Designing a minibinder for Ferrovibrio aspartyl-tRNA synthetase

The target is aspartyl-tRNA synthetase from Ferrovibrio.

Target sequence: MTTAQTSTRVPADLPEKGADSGLPLPRFVSLAAEKVNARTGPGSRYPIAWQYQRRGLPVEVVAEYEYWRRIRDHDGTETWVHKNLTSGRRYAVVEGGVRSLFRKPDADTEVLLTAETGVQARLRKCPDAMWCQVEIAGTKGWMPRSWLWGLYPGEVFD

Starting binder: QNPPEKVDVLPYYLALEAIAKERIKKFAKKASPEEVEKKEEQMEEVMDNILLRENVTGMTAEELEEEFDKLLAKQ

Modelled complex:
């Protein structure tokens, strides 16, 4: 009896790039219109399952096919939208209850406002693994990045 | 005051699609392929117009059909 086995498991995947855009997959983008028809497949021939109703809603692009992007929202729902309905402008959604927006990247500084879960924040910069500068209702301030959906662990940008 | 971030419109899309398929089948009996294609494009525009309305989820099947026919006639 032979016990020889061939393992076909390969270590963790390399980052993929979108076949149309050449950009990384997955990646965060935002919705570029107040109303976005989200379809069951990559084409106008596919039924519209959801209509998004919030410009700037952060979503994750997980696949590309021609002019179509498969997006995943913060509820885990995956649908297809046209690429022109996405933007590289970065936003996040506040999570975990009511959260403070701080004047500096330090929780001992002045609270500028509080934001409930579901509030949309424009991501201006995330210079380190702890803090992002965001804009909520025209007010710029700082939040711990762990309070925000729309970022990858360790993602840094200025 | 806080609009939902997304709305389940699939039942309304499917209802409108069924209406459009029935209408195009009848139209195609007496139209050229080019005329059928143009009519189909018009029907798609009508469907999108109806689905974008704030009150679409409150419309009955009868209201969807009435509005579809009304908007299509304005094309």
């Amino acid at each position: 009896m032979t016990t020889a086995q061939t393992s076909t498991r390969v270590p963790a995947d390399l980052p993929e790039k979108g076949a149309d855009s050449g950009l990384p997959l997955p990646r965060f983008v935002s919705l570029a219109a107040e109303k976005v028809n989200a379809r069951t497949g990559p084409g106008s021939r596919y039924p519209i399952a959801w209509q998004y109703q919030r410009r700037g809603l952060p979503v994750e692009v997980v696949a590309e096919y021609e002019y179509w992007r498969r997006i995943r929202d913060h509820d885990g729902t995956e649908t297809w939208v046209h690429k022109n309905l996405t933007s590289g402008r970065r936003y996040a959604v506040v999570e975990g209850g009511v959260r403070s927006l701080f004047r500096k990247p330090d929780a001992d500084t002045e609270v500028l406002l509080t934001a409930e879960t579901g509030v949309q924040a424009r991501l201006r910069k995330c210079p380190d693994a702890m803090w992002c500068q965001v804009e909520i209702a025209g007010t710029k301030g700082w939040m711990p990045r762990s309070w925000l959906w729309g970022l990858y662990p360790g993602e840094v940008f200025d | 005051q806080n609009p939902p971030e997304k709305v389940d419109v699939l039942p309304y899309y499917l209802a409108l699609e069924a209406i459009a398929k029935e209408r195009i089948k009848k139209f195609a009996k007496k139209a050229s392929p080019e005329e059928v294609e143009k009519k189909e494009e018009q029907m798609e525009e009508v469907m999108d117009n109806i689905l974008l309305r704030e009150n679409v989820t409150g419309m009955t099947a009868e209201e969807l059909e009435e509005e579809f026919d009304k908007l299509l006639a304005k094309q």

All structures and binding effects here are predictions, not measurements, and may be mistaken.

The first step is K6→Y. The binder's K6 lies against the target's W50, Y52 and T77 and forms salt bridges with its D73 and D75. The variant's predicted affinity comes out behind that of the parent, meaning the best design so far. The tyrosine version cannot be placed reliably, but losing a positive charge beside two aspartates is a likely cost.

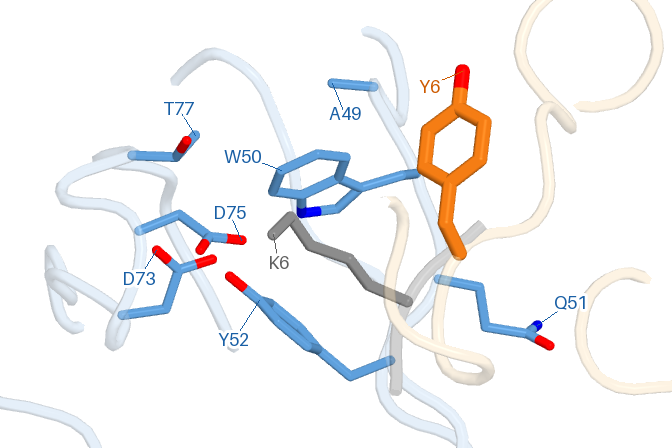
K6→Y near the target's W50, Y52, D73 and D75, with the old side chain gray, the new one orange and target residues blue. The close-ups each come from a single predicted structure, whose polar contacts are dashed; the discussion ignores those that don't recur across predictions.

Next comes E5→I + K6→W, which replaces the same lysine and its neighbor. The binder's E5 pairs its backbone with the target's Q53, touches L57, hydrogen bonds to H74 and sits near the like charges of D73 and D75. Relative to the parent, the pair greatly weakens the modelled association. No dependable pose emerges, and although the missing lysine is a suspect, the two effects cannot be separated.

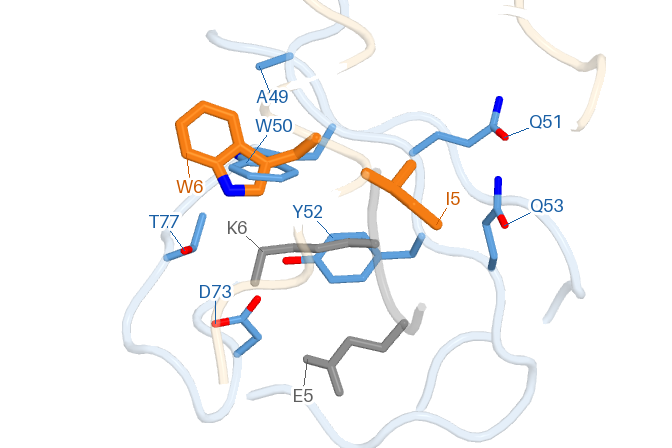
E5→I + K6→W laid onto the parent's pose, near the target's W50, Y52, Q53 and D73.

E5→Q + L10→I neutralizes that glutamate and reshapes the binder's L10, which rests on the target's A49 and shares a backbone hydrogen bond with it. The computed verdict is a large loss. Both mutations look mild, and with the variant's placement uncertain, contacts offer no explanation.

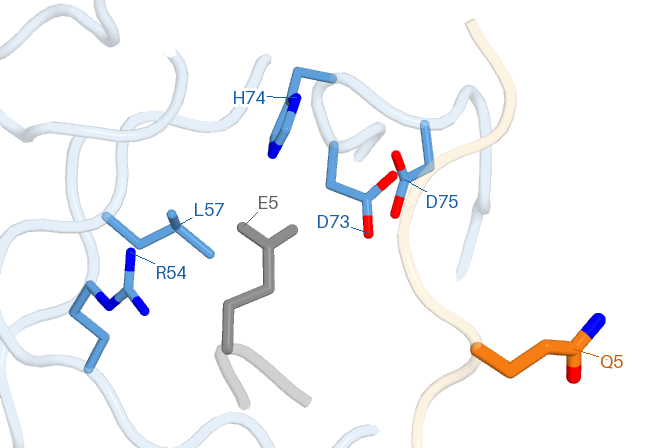
E5→Q laid onto the parent's pose, near the target's L57, D73, H74 and D75.

D8→N + E54→D alters two acidic binder residues: D8 leans on the target's W50, and E54 only grazes its K35. Binding is expected to increase, and the variant becomes the parent. N8 still leans on W50, while D54 forms a salt bridge with K35. Either that bridge or a neutral amide beside the aromatic ring could be responsible.

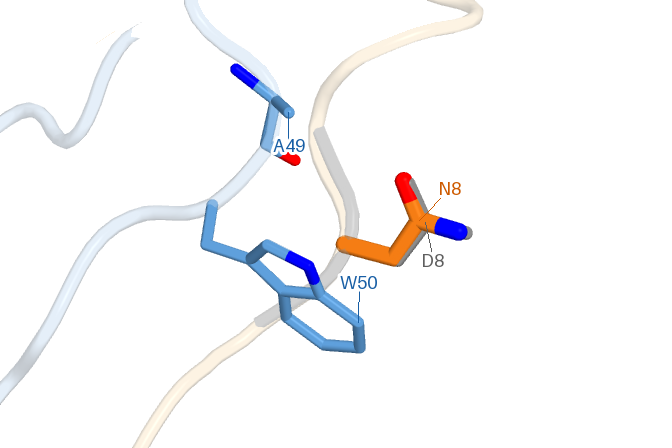
D8→N beside the target's A49 and W50.

Q1→N shortens the binder's first residue, which has no lasting contact with the target. Predicted affinity comes out about even, so the parent keeps Q1. The asparagine finds no steady partner either, which probably explains the indifference.

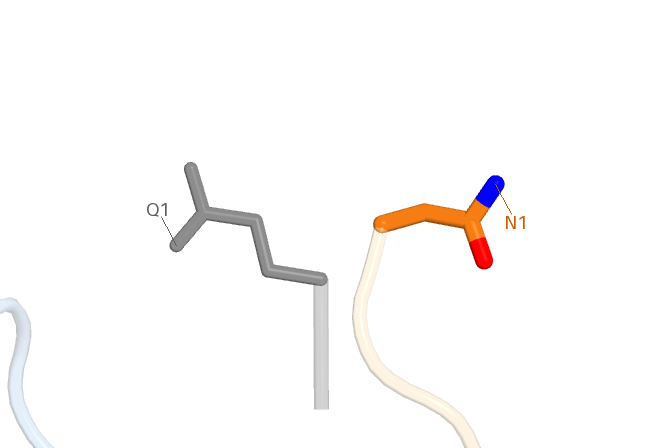
Q1→N, with the old binder laid onto the new pose and no target residue close enough to draw.

L10→W + L52→Y swaps two binder leucines for aromatics. L10 sits on the target's A49, and L52, in the second helix, makes a backbone hydrogen bond to the target's K35. Together they sharply weaken the predicted association. There is no trustworthy structure to inspect, though one or both rings may be too bulky for the site.

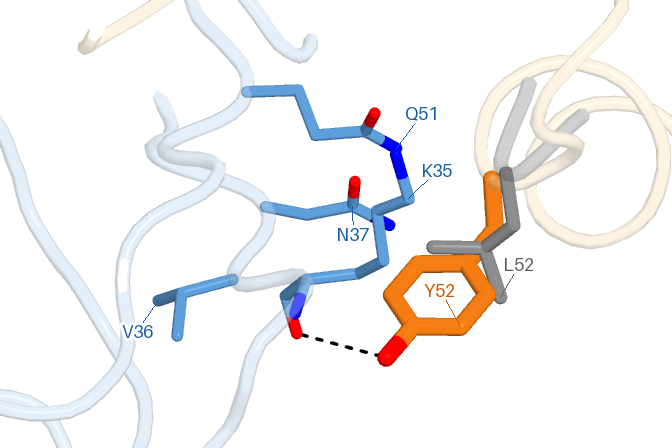
L52→Y near the target's K35, N37 and Q51.

L10→V changes the leucine on the target's A49 by itself. The prediction is a heavy loss, with no settled binding mode. Valine is shorter than leucine, branches next to the backbone and suits helices less well, so it may disturb both the packing and the backbone bond to A49. A need for leucine's particular shape would also fit the isoleucine and tryptophan variants.

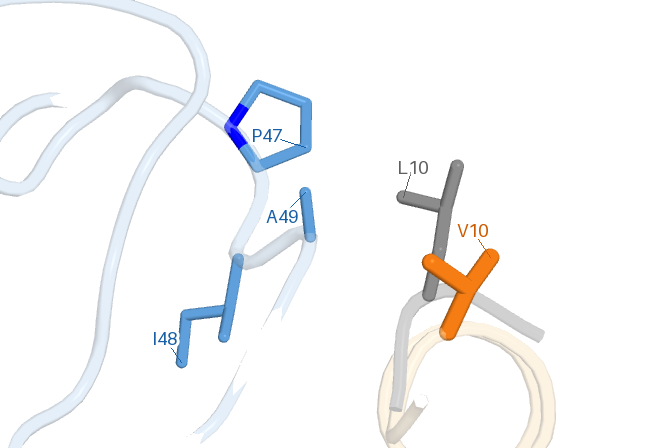
L10→V beside the target's P47, I48 and A49.

V9→Q + Y13→F changes two residues in the binder's first helix. V9 nestles against the target's I48, W50 and Q51 and pairs its backbone with A49, while Y13 covers the target's P47 and I48. Binding is expected to fall far below the parent's. The complex is too uncertain to read, so the cost could lie in a polar amide on a largely nonpolar patch, the missing hydroxyl, or both.

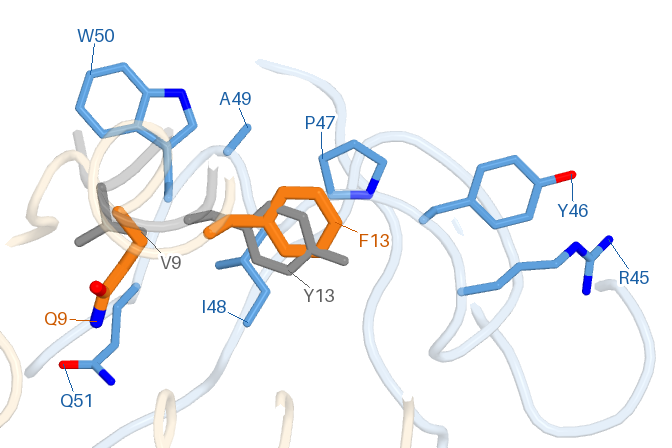
V9→Q + Y13→F along the target's P47, I48, A49 and W50.

E5→V replaces only the binder glutamate that touches the target's L57 and H74, close to D73 and D75. Its computed affinity comes out ahead, and V5 is carried forward. The valine keeps the backbone bond to the target's Q53 and packs against Y52 and L57. It probably helps by removing charge repulsion while giving those two residues a nonpolar partner.

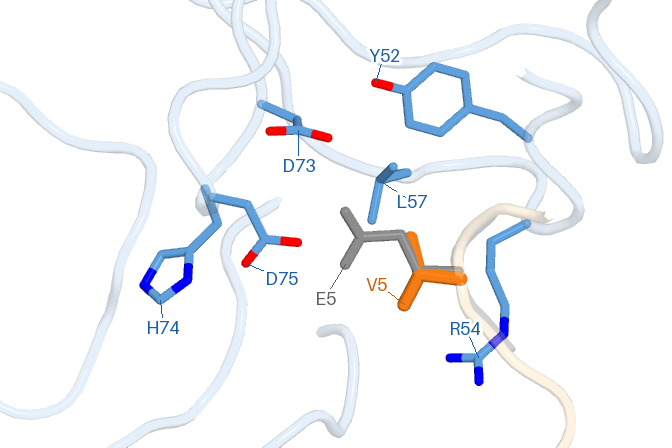
E5→V among the target's Y52, L57, D73 and D75.

K6→L puts a nonpolar side chain in place of the lysine that bridges to the target's D73 and D75. This weakens the modelled association relative to the new parent. Leucine still touches the target's W50, Y52 and T77, and some packing shifts elsewhere, but the salt bridges are gone. Covering this surface is apparently no substitute for matching its charge.

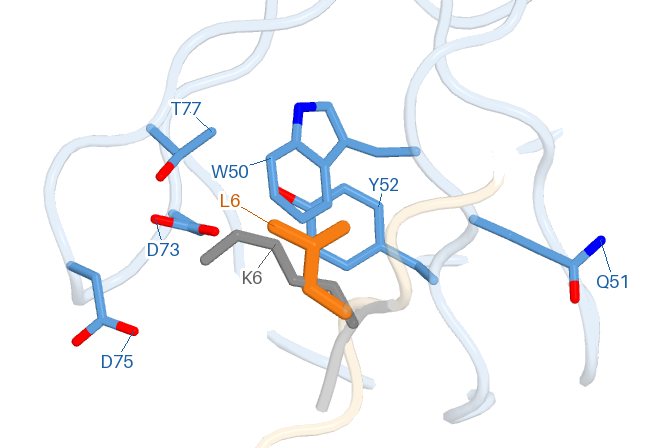
K6→L beside the target's W50, Y52, D73, D75 and T77.

V5→Y enlarges the valine lying against the target's Y52 and L57. The predicted verdict is neutral, and V5 stays. Tyrosine keeps those contacts, reaches the target's R54, D73 and H74, and hydrogen bonds to D75. The extra contacts bring no clear benefit, which suggests that shedding the negative charge matters more here than size.

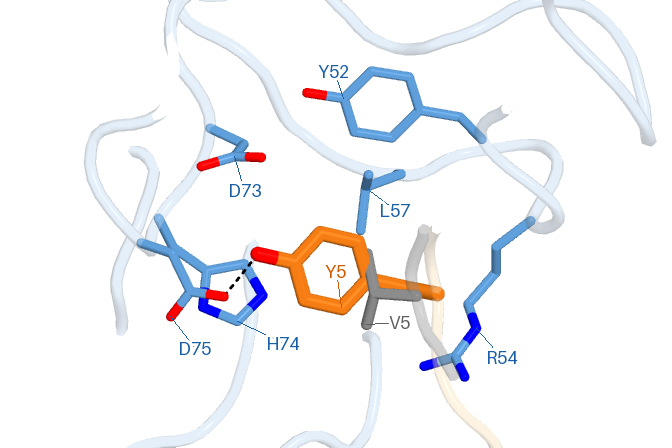
V5→Y among the target's Y52, R54, L57, H74 and D75.

K6→L + Y13→M removes both the lysine that pairs with the target's aspartates and the ring over its P47 and I48. Binding is expected to drop steeply, and the variant has no reliable pose. Since K6→L alone costs less, Y13→M seems to add to the damage, perhaps because a flexible chain replaces a flat ring poorly.

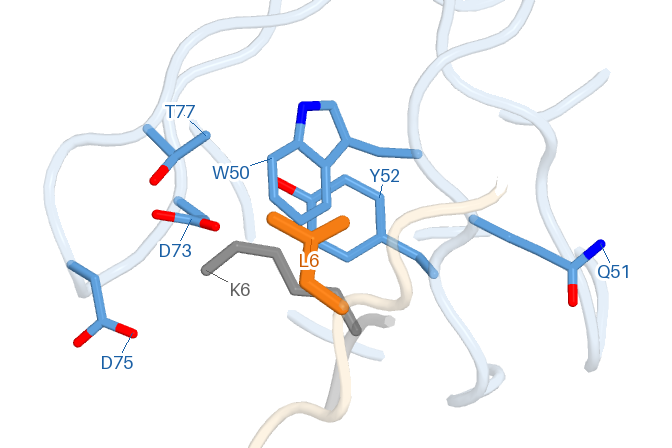
K6→L, one of the paired mutations, near the target's W50, Y52, D73 and D75.

D48→S changes an aspartate in the binder's second helix that just brushes the target's R39 and I48. Set against the parent, predicted affinity comes out ahead, and the mutation is kept. S48 hydrogen bonds to the target's N37. The binder's E44 also gains a salt bridge to the target's R39 and contact with S44, and the binder's L51 settles on the target's I48. The small, neutral serine may let the whole helix seat better.

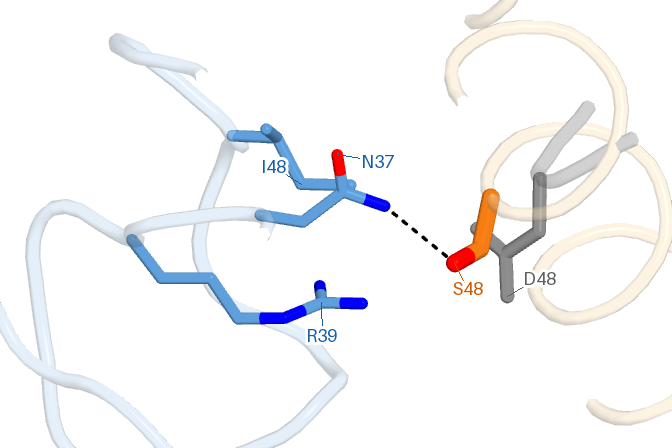
D48→S near the target's N37, R39 and I48.

Y13→A + E44→N trims the ring on the target's P47 and I48 and replaces the glutamate paired with its R39. The computed association is much weaker than the parent's. A13 scarcely reaches its old partners, and N44 holds no steady contact. The binder also loses the S48 hydrogen bond to the target's N37 and the packing of V9 on the target's Q51. Lost packing and lost charge pairing may both contribute.

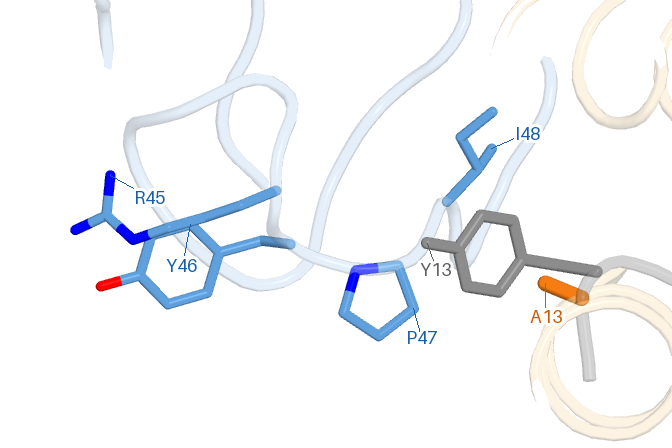
Y13→A beside the target's Y46, P47 and I48.

K6→W + V7→I alters the binder's short strand, where K6 reaches the target's aspartates and V7 pairs its backbone with the target's Q51 and touches Q53. The modelled verdict is a loss. I7 keeps the valine's contacts and adds packing on Q51. W6 lies on the target's W50 and Y52 but makes no salt bridges, a plausible cause given the other mutations of K6. The binder's N8 also loses its contact with the target's W50, and L52 its backbone bond to the target's K35.

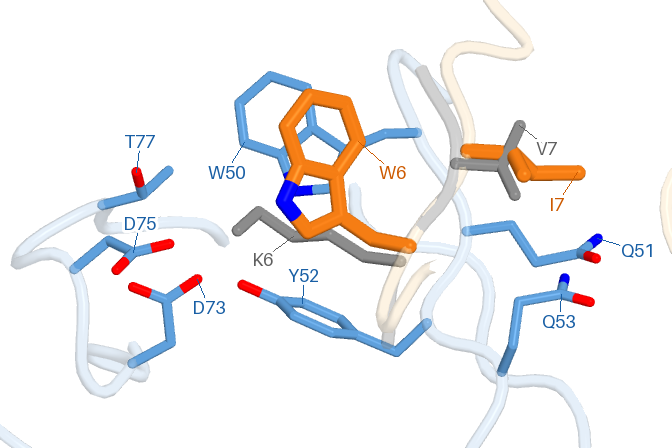
K6→W + V7→I along the target's W50, Q51, Y52 and Q53, near D73 and D75.

D54→T + D69→N removes two negative charges from the binder. D54 forms a salt bridge with the target's K35, while D69, in the third helix, has no steady target contact. Binding is expected to increase, and both mutations are kept. Neither new residue holds on to the target, so contacts do not explain the gain, though the K35 bridge appears dispensable.

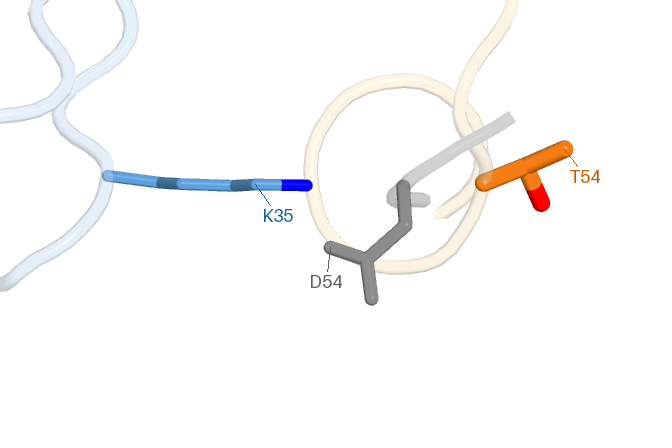
D54→T near the target's K35.

That variant is the best overall, and it is predicted to bind far better than the starting design. It differs from the start by E5→V + D8→N + D48→S + E54→T + D69→N.

Final binder: QNPPVKVNVLPYYLALEAIAKERIKKFAKKASPEEVEKKEEQMEEVMSNILLRTNVTGMTAEELEEEFNKLLAKQ

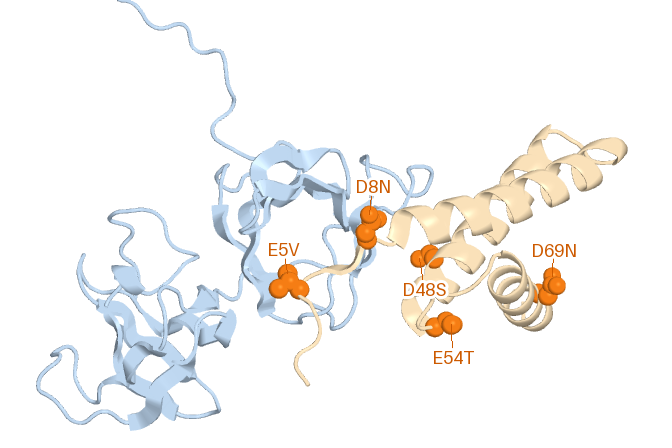
The final complex, with the target pale blue, the binder pale orange and side chains that differ from the start as orange spheres.

The predictions favor a binder whose residues 5 to 10 run along the target, pairing backbone to backbone with its A49, Q51 and Q53. Binder position 6 does best as lysine, which both lies across the target's W50 and Y52 and reaches D73 and D75. Position 5 favors an uncharged residue that packs on the target's L57, with valine and tyrosine about equal. Position 10 favors leucine. V9 and Y13 look worth keeping over the target's I48, although they were changed only alongside other residues.

On the binder's second helix, the predictions favor a small polar serine at 48 facing the target's N37, with E44 meeting the target's R39 and L51 and L52 supplying packing. They argue against a negative charge at position 5, an uncharged residue at 6, valine at 10 and, less directly, losing the ring at 13. They also give little reason to chase contacts for their own sake, since the added contacts of Y5 bring no clear gain and the best design does without the salt bridge to the target's K35.